Designing a nanobody against the Rho-binding antiterminator of Serratia proteamaculans

The target was the Rho-binding antiterminator of Serratia proteamaculans, or possibly one domain of it. The site lay mostly on its strands, with contributions from nearby loops and a helix. All structures and binding outcomes described here were computed, and none was measured.

Target sequence: MNRYQPINCDLHDFLEIACLYGYRLDVELVNGQRFQATALTIQTLANEGEFIYFDNQQVCRLDHLSAITPKERDALFGRIALTE

Starting nanobody: QVQLVESGGGLVQAGDSLRLSCAASGRTDDLLSMGWFRQALGKEREFVAVIDFIGGNTYYTDSVKGRFTISRDNAKNTVYLQMNSLKPEDTAVYYCARTMLMLTSGNVRESDFAYWGQGTQVTVSS

Structure prediction before any mutation:
Amino acid sequence: MNRYQPINCDLHDFLEIACLYGYRLDVELVNGQRFQATALTIQTLANEGEFIYFDNQQVCRLDHLSAITPKERDALFGRIALTE
Amino acid sequence: QVQLVESGGGLVQAGDSLRLSCAASGRTDDLLSMGWFRQALGKEREFVAVIDFIGGNTYYTDSVKGRFTISRDNAKNTVYLQMNSLKPEDTAVYYCARTMLMLTSGNVRESDFAYWGQGTQVTVSS
Repeated sequence: MNRYQPINCDLHDFLEIACLYGYRLDVELVNGQRFQATALTIQTLANEGEFIYFDNQQVCRLDHLSAITPKERDALFGRIALTE
Repeated sequence: QVQLVESGGGLVQAGDSLRLSCAASGRTDDLLSMGWFRQALGKEREFVAVIDFIGGNTYYTDSVKGRFTISRDNAKNTVYLQMNSLKPEDTAVYYCARTMLMLTSGNVRESDFAYWGQGTQVTVSS
């Protein structure tokens, strides 16, 4: 079973900012899946890991994220790579 | 590489039941949801059912609610679609698909799914 790998705290902070301001993100997943959606909240599910919830009922485990990019011109950050 | 293989399709009469299986192989531990889609001749492929592996929640398109049940065999990495009270309008090629996303409603798009099977034909005669 693939266990959740906690992400770097600085990267987690960018996701929290996205939820706080309700950014619409261009989301890239580690397997190449891609979509755009508005960040809503991050929740920890016991024994499963940390998940970010989007407005289109799409939910991602944080360690499956490859990159996020806010679409707002005045966003506090640009594209953030969560994988190297 | 992920491979999905559907099986269990066939020709049946209206009112009959049929059980479809979708076996997955390859690296599937990170694929948190699985669904069934179907495509009737001359129509666009449509969502049928989805199961999320985290919460075990299931969702169905309206036309199959109460008749179809999606389920999972955790030990074998296999998902099933039990189809009861089949109607001629259920005739289609049925595809299974998997995604890294946890899907929390029936409002899913084909683009949400990264891996697709080859399809299995279900034909329901009147």

Residues are numbered sequentially along each chain, not by an antibody scheme. Every substitution was in the nanobody, and each variant was made from and compared with the current lead, initially the starting sequence.

The first variant was Asp30Ser. In CDR1, Asp30 formed a salt bridge with target Arg61 and hydrogen bonds with target Asn2 and His64. When serine was introduced, the predicted verdict was impaired binding. Ser30 merely rested against His64, suggesting that a small neutral side chain could not replace the carboxylate.

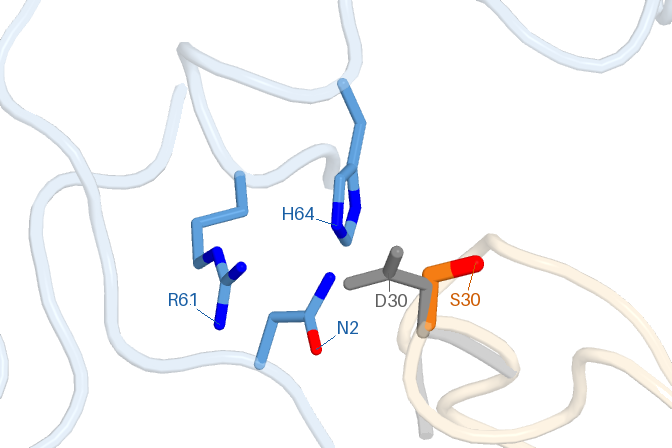
Asp30Ser near target Asn2, Arg61 and His64, with the old side chain in gray, the new one in orange and target residues in blue. In every panel, a dashed line is a polar contact in that particular model; the description keeps to bonds found in a majority of the models.

Asp30Gln put a longer amide in place of the same salt-bridging aspartate. For binding to the target, it was predicted to be detrimental. Gln30 also retained only packing on target His64, and CDR3 lost hydrogen bonds to target Gln33 and Gln57. Polarity without charge was apparently insufficient.

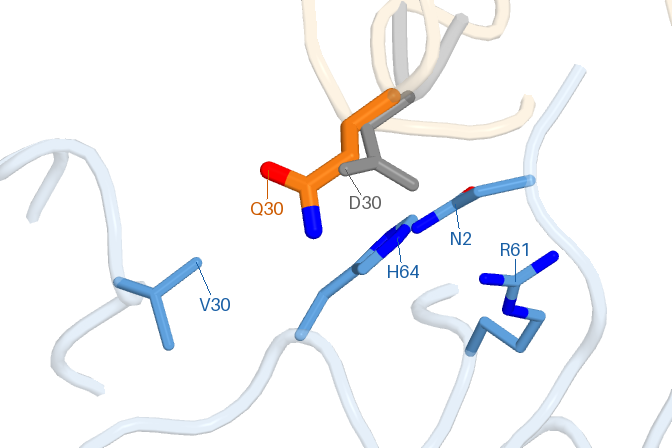
Asp30Gln with target Asn2, Val30, Arg61 and His64.

Leu31Met changed a CDR1 residue that only grazed target Asn31. Its computed effect was unfavorable for binding. Met31 made no lasting contact, and neighboring Asp30 lost its bonds to target Arg61 and His64. Leu31 may therefore have helped to position the loop.

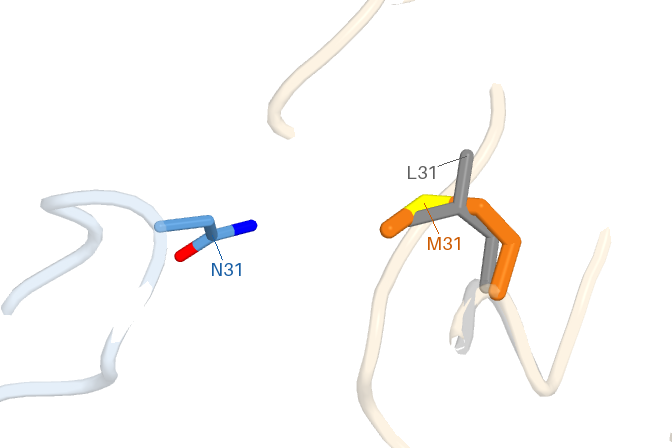
Leu31Met beside target Asn31.

Asp30Asn was combined with Asp112Phe and Phe113Trp in CDR3. Besides the Asp30 salt bridge, this concerned Asp112's hydrogen bond to target Gln58 and Phe113's faint contact with target Gln33. As a result, much predicted affinity was lost. Asn30 only packed on target His64, Phe112 met Gln58 without a hydrogen bond, and Trp113 stayed peripheral. The missing polar bonds probably mattered, although their shares could not be separated.

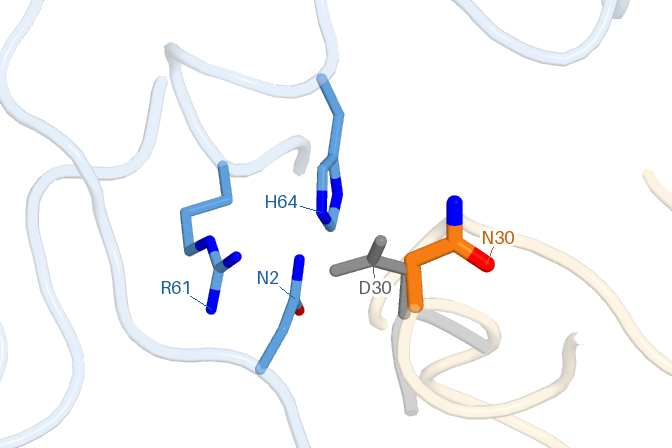
Asp30Asn with target Asn2, Arg61 and His64.

Leu101Asn replaced a CDR3 leucine that lay against target Leu29, Phe35 and Gln58. This variant was predicted to be the stronger binder and became the current lead. Asn101 hydrogen-bonded to Gln58 and packed on target Val59 and Cys60, while binder Thr104 reached target Tyr53. In this setting, the new contacts seemed to outweigh the lost hydrophobic packing.

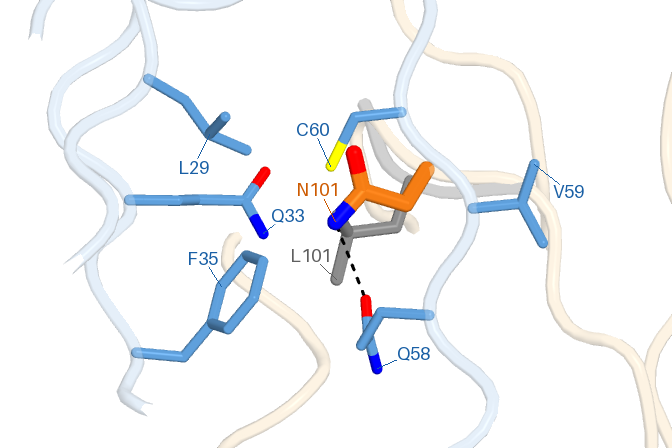
Leu101Asn among target Leu29, Phe35, Gln58, Val59 and Cys60.

Leu32Phe was paired with Asp112Glu. In CDR1, Leu32 touched target Met1 and His64, while Asp112 hydrogen-bonded to target Gln58. With both introduced, the predicted verdict was severe impairment. Phe32 reached target Phe51 and Arg61, but binder Asp30 lost its bonds to Arg61 and His64, and Glu112 lacked the Gln58 hydrogen bond. Added packing apparently did not repay these polar losses.

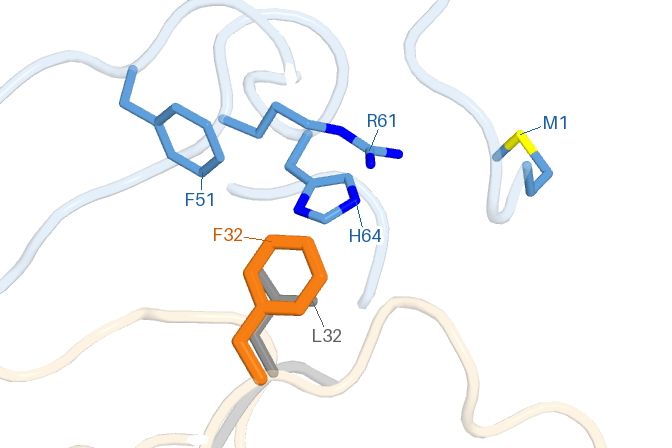
Leu32Phe with target Met1, Phe51, Arg61 and His64.

Met102Ile and Thr104Leu altered the CDR3 stretch whose backbone paired with target Val59 and Gln57. Met102 packed on target Phe51 and Val59, and Thr104 on target Tyr53. The pair was predicted to be beneficial and gave the new lead. Ile102 preserved the methionine's contacts, Leu104 added packing on Gln57 and Val59, and binder Ser105 hydrogen-bonded to Gln57. Fuller hydrophobic cover over the paired backbones plausibly helped, though neither substitution was tested alone.

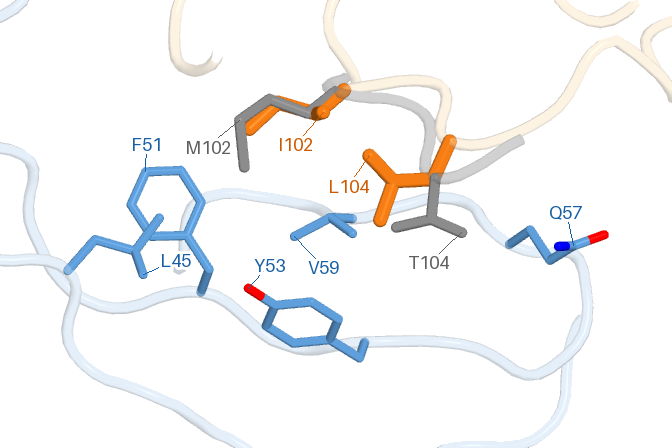
Met102Ile and Thr104Leu with target Phe51, Tyr53, Gln57 and Val59.

Asn101Leu, Ile102Leu and Gly106Pro came next, all in CDR3. Asn101 bonded to target Gln58, Ile102 packed on target Phe51 and Val59, and Gly106 had no stable contact. The computed effect was strongly unfavorable. Leu101 turned to target Leu29 and Phe35, Leu102 kept the isoleucine's contacts, and Pro106 stayed clear of the target. Binder Leu104, however, lost its backbone bond to target Gln57 and its packing on Tyr53. The rigid proline may have distorted the loop, but it was not isolated.

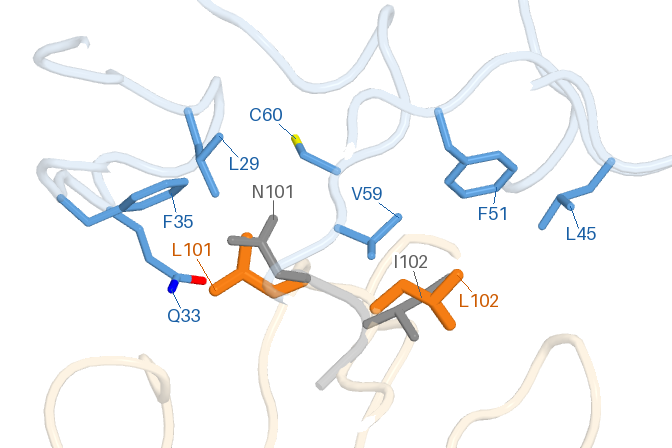
Ile102Leu and Asn101Leu with target Leu29, Phe35, Phe51 and Val59.

Leu32Tyr was combined with Ala114Gly. Leu32 rested on target His64, and Ala114, in CDR3, on target Gln33. Predicted affinity fell steeply as a result. No reliable model of the complex emerged, so contacts could not explain the change.

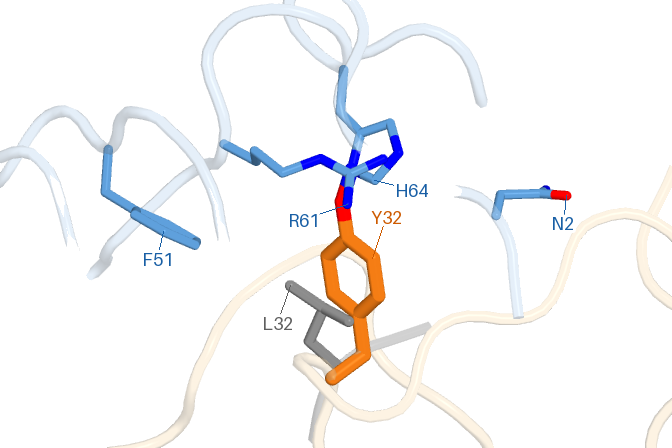
Leu32Tyr with target Asn2, Phe51, Arg61 and His64.

Leu32Tyr was then combined with Gly55Phe in CDR2 and Phe113Met. Leu32 lay on target His64, while neither Gly55 nor Phe113 held a steady contact. This variant was modelled as the stronger binder and became the current lead. Tyr32 packed on target Phe51 and Arg61 and hydrogen-bonded to target Glu48 and Arg61, so a ring bearing a hydroxyl seemed suited to this mixed surface. Phe55 reached target Leu45, and Met113 skimmed target Gln33. Credit could not be divided, but the result cast suspicion on Ala114Gly in the preceding variant.

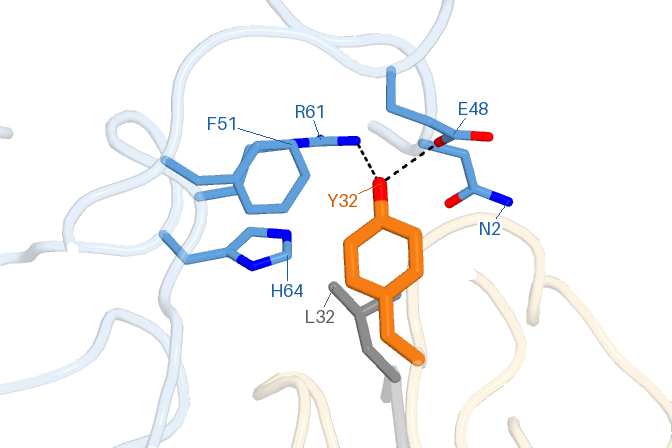
Leu32Tyr with target Glu48, Phe51, Arg61 and His64.

Asp112Arg reversed the charge of a residue that hydrogen-bonded to target Gln58 and, through its backbone, to target Gln33. With arginine introduced, binding was predicted to be impaired. Arg112 lost those bonds, instead packing on Gln58 and bonding to the backbone of target Asn56. Since phenylalanine and glutamate had also lost the Gln58 bond, aspartate's short reach probably mattered.

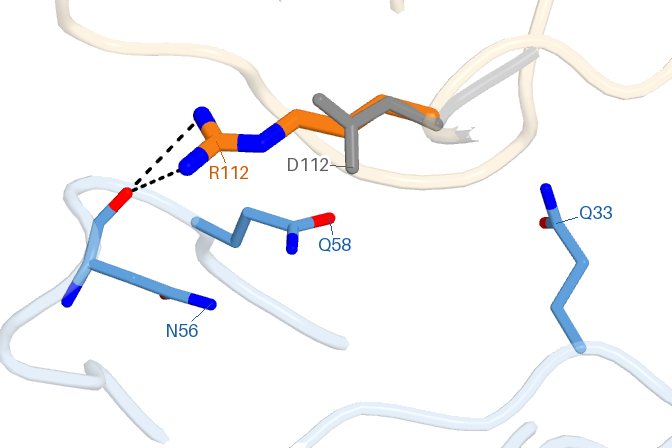
Asp112Arg with target Gln33, Asn56 and Gln58.

Asp30Gly and Ile102Leu changed the partner of target Arg61 and the residue lying on target Phe51 and Val59. Together they were predicted to be highly detrimental. The binder could not be placed with confidence. Loss of the carboxylate was a plausible cause, though Leu102 may have contributed.

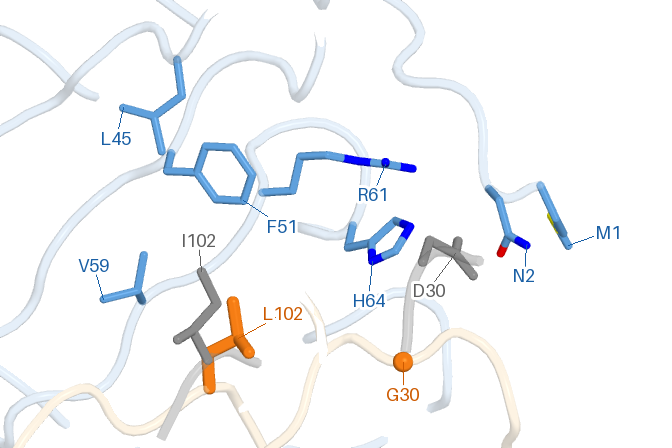
Ile102Leu and Asp30Gly with target Phe51, Val59, Arg61 and His64.

Asp29Glu was paired with Ser111Arg. Asp29, in CDR1, scarcely met target Asn2, and Ser111, in CDR3, bonded to target Gln33 through its backbone. The computed effect was roughly neutral, and the lead was retained. Glu29 packed on Asn2, and Arg111 kept the backbone bond, which presumably needed no particular side chain.

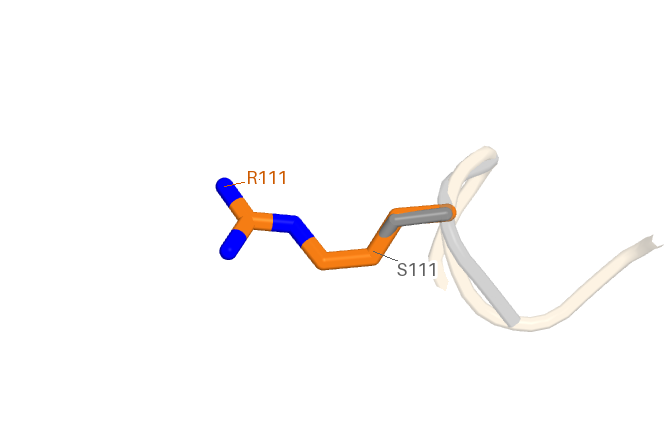
Ser111Arg, with no target residue close enough to be drawn.

Asp30His and Asn101Lys replaced the residues bonded to target Arg61 and Gln58, respectively. As a result, a great deal of predicted affinity was lost, and no trustworthy pose remained. Removing an acid and adding a base near Arg61 may have been unfavorable, but no contacts were available to check this.

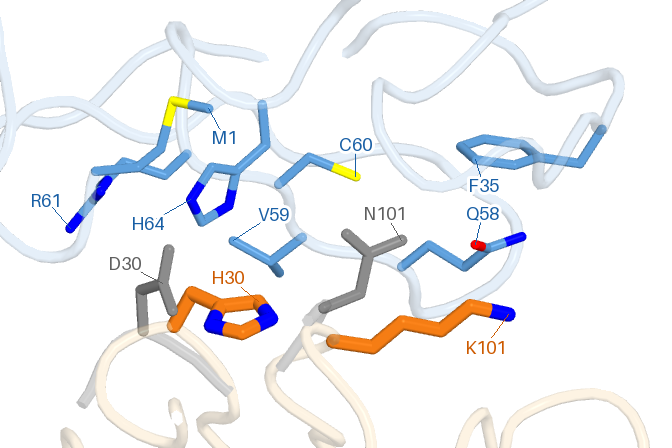
Asn101Lys and Asp30His with target Gln58, Cys60, Arg61 and His64.

Asp29Ala shortened the residue at the fringe of target Asn2. The variant was predicted to be neither appreciably stronger nor weaker. Ala29 packed on Asn2, and this charge, unlike that of binder Asp30, appeared dispensable.

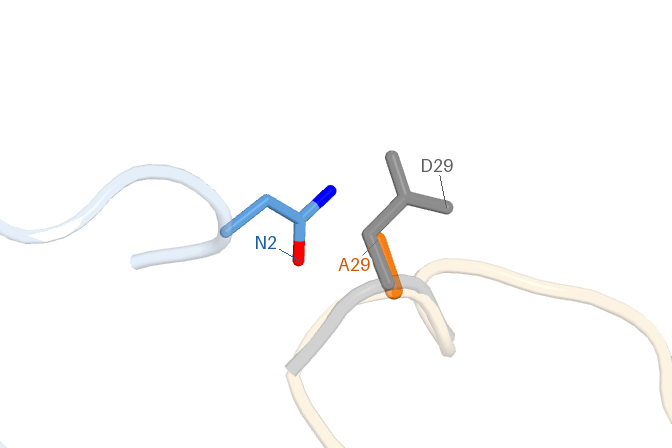
Asp29Ala beside target Asn2.

Ile54His changed a CDR2 residue that packed on target Glu48. When histidine was introduced, the predicted verdict was severe impairment. The complex could not be modelled with confidence. The polar ring may have fitted poorly where a branched aliphatic side chain had sat, but this remained conjecture.

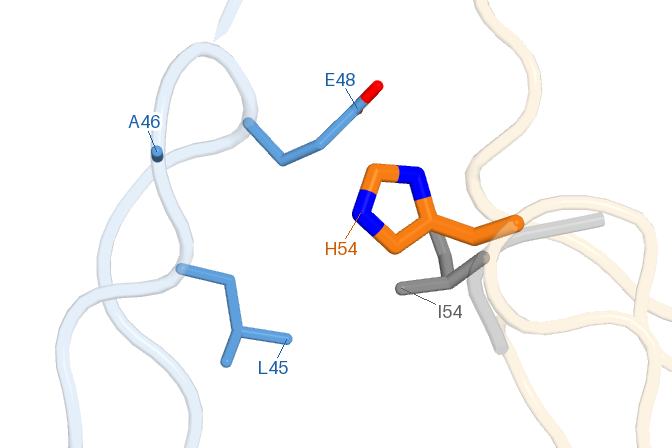
Ile54His, laid onto the earlier design's pose, with target Leu45, Ala46 and Glu48.

Tyr32Leu was combined with Ser105Arg. Tyr32 engaged target Glu48, Phe51 and Arg61, and Ser105, in CDR3, touched target Gln57. For binding, the pair was predicted to be detrimental. Leu32 returned to target His64, while Arg105 kept the Gln57 contact and bonded to the backbone of target Asn56. The loss of tyrosine's interactions was the likelier cause, although the arginine could not be excluded.

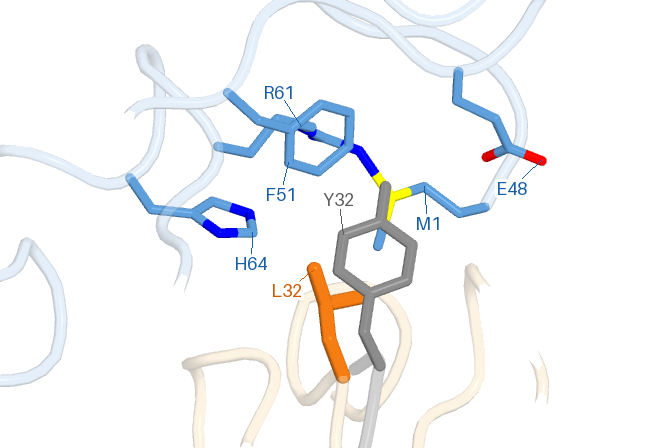
Tyr32Leu with target Glu48, Phe51, Arg61 and His64.

Asp29Leu and Ile102Thr altered the marginal contact with target Asn2 and the packing on target Phe51 and Val59. The computed effect was strongly unfavorable, with no dependable pose. Because binder position 29 had tolerated other substitutions, a smaller, polar threonine on that hydrophobic patch was the chief suspect.

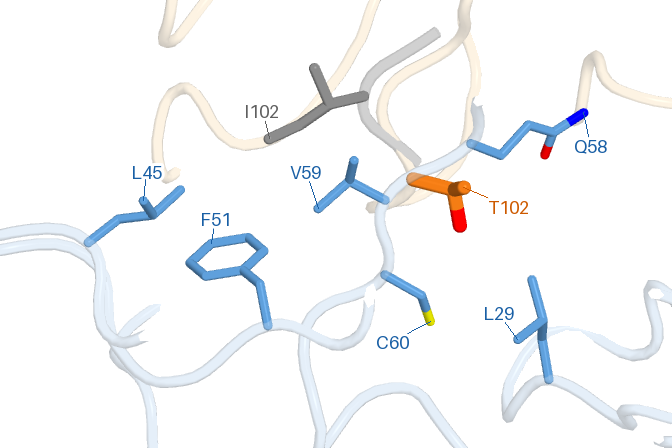
Ile102Thr, laid onto the earlier design's pose, with target Leu45, Phe51 and Val59.

Asn101Leu alone replaced the residue that bonded to target Gln58 and packed on target Val59 and Cys60. Predicted affinity was essentially neither gained nor lost, and the lead was kept. Leu101 packed on target Leu29, Phe35 and Cys60, apparently compensating for the hydrogen bond. Asparagine's earlier advantage thus seemed to depend on its surroundings.

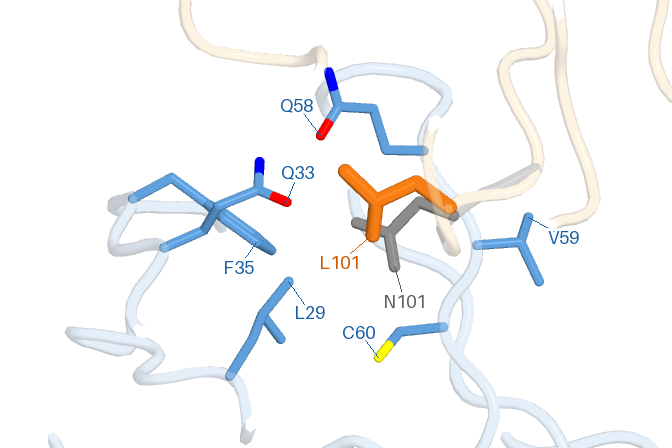
Asn101Leu among target Leu29, Phe35, Gln58, Val59 and Cys60.

The best design overall carried Leu32Tyr, Gly55Phe, Leu101Asn, Met102Ile, Thr104Leu and Phe113Met. It was predicted to bind far better than the starting nanobody, with a confidently modelled interface.

Final nanobody: QVQLVESGGGLVQAGDSLRLSCAASGRTDDLYSMGWFRQALGKEREFVAVIDFIFGNTYYTDSVKGRFTISRDNAKNTVYLQMNSLKPEDTAVYYCARTMNILLSGNVRESDMAYWGQGTQVTVSS

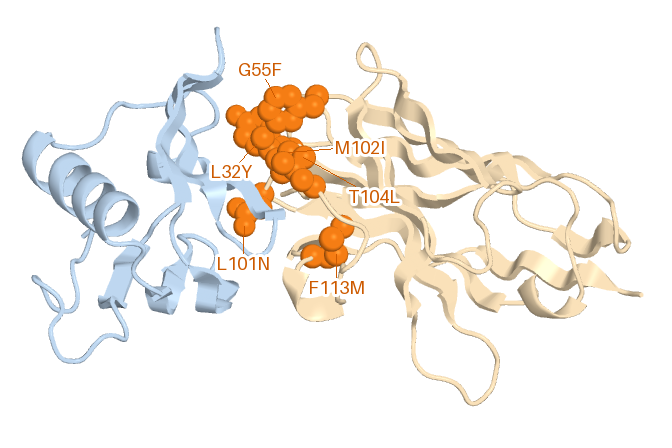
The final complex, with the target in pale blue, the binder in pale orange and side chains that differ from the start as orange spheres.

Against this target, the predictions favored a CDR3 whose backbone paired with target Val59 and Gln57, carrying hydrophobic side chains such as Ile102 and Leu104 over target Phe51 and Val59. Binder position 101 accepted asparagine or leucine, and Asp112 was preferred opposite target Gln58. In CDR1, they favored Asp30 facing target Arg61 and His64, with Leu31 beside it and, on evidence from combined substitutions, Tyr32 spanning target Glu48, Phe51 and Arg61. In CDR2, the favored design placed nonpolar Ile54 and Phe55 on target Glu48 and Leu45. Binder positions 29 and 111 allowed some variation.

The predictions argued against removing the charge at binder position 30 and against methionine at 31, histidine at 54 or arginine at 112. Leucine or threonine at 102, lysine at 101, proline at 106 and glycine at 114 also warranted caution, although they appeared only alongside other substitutions.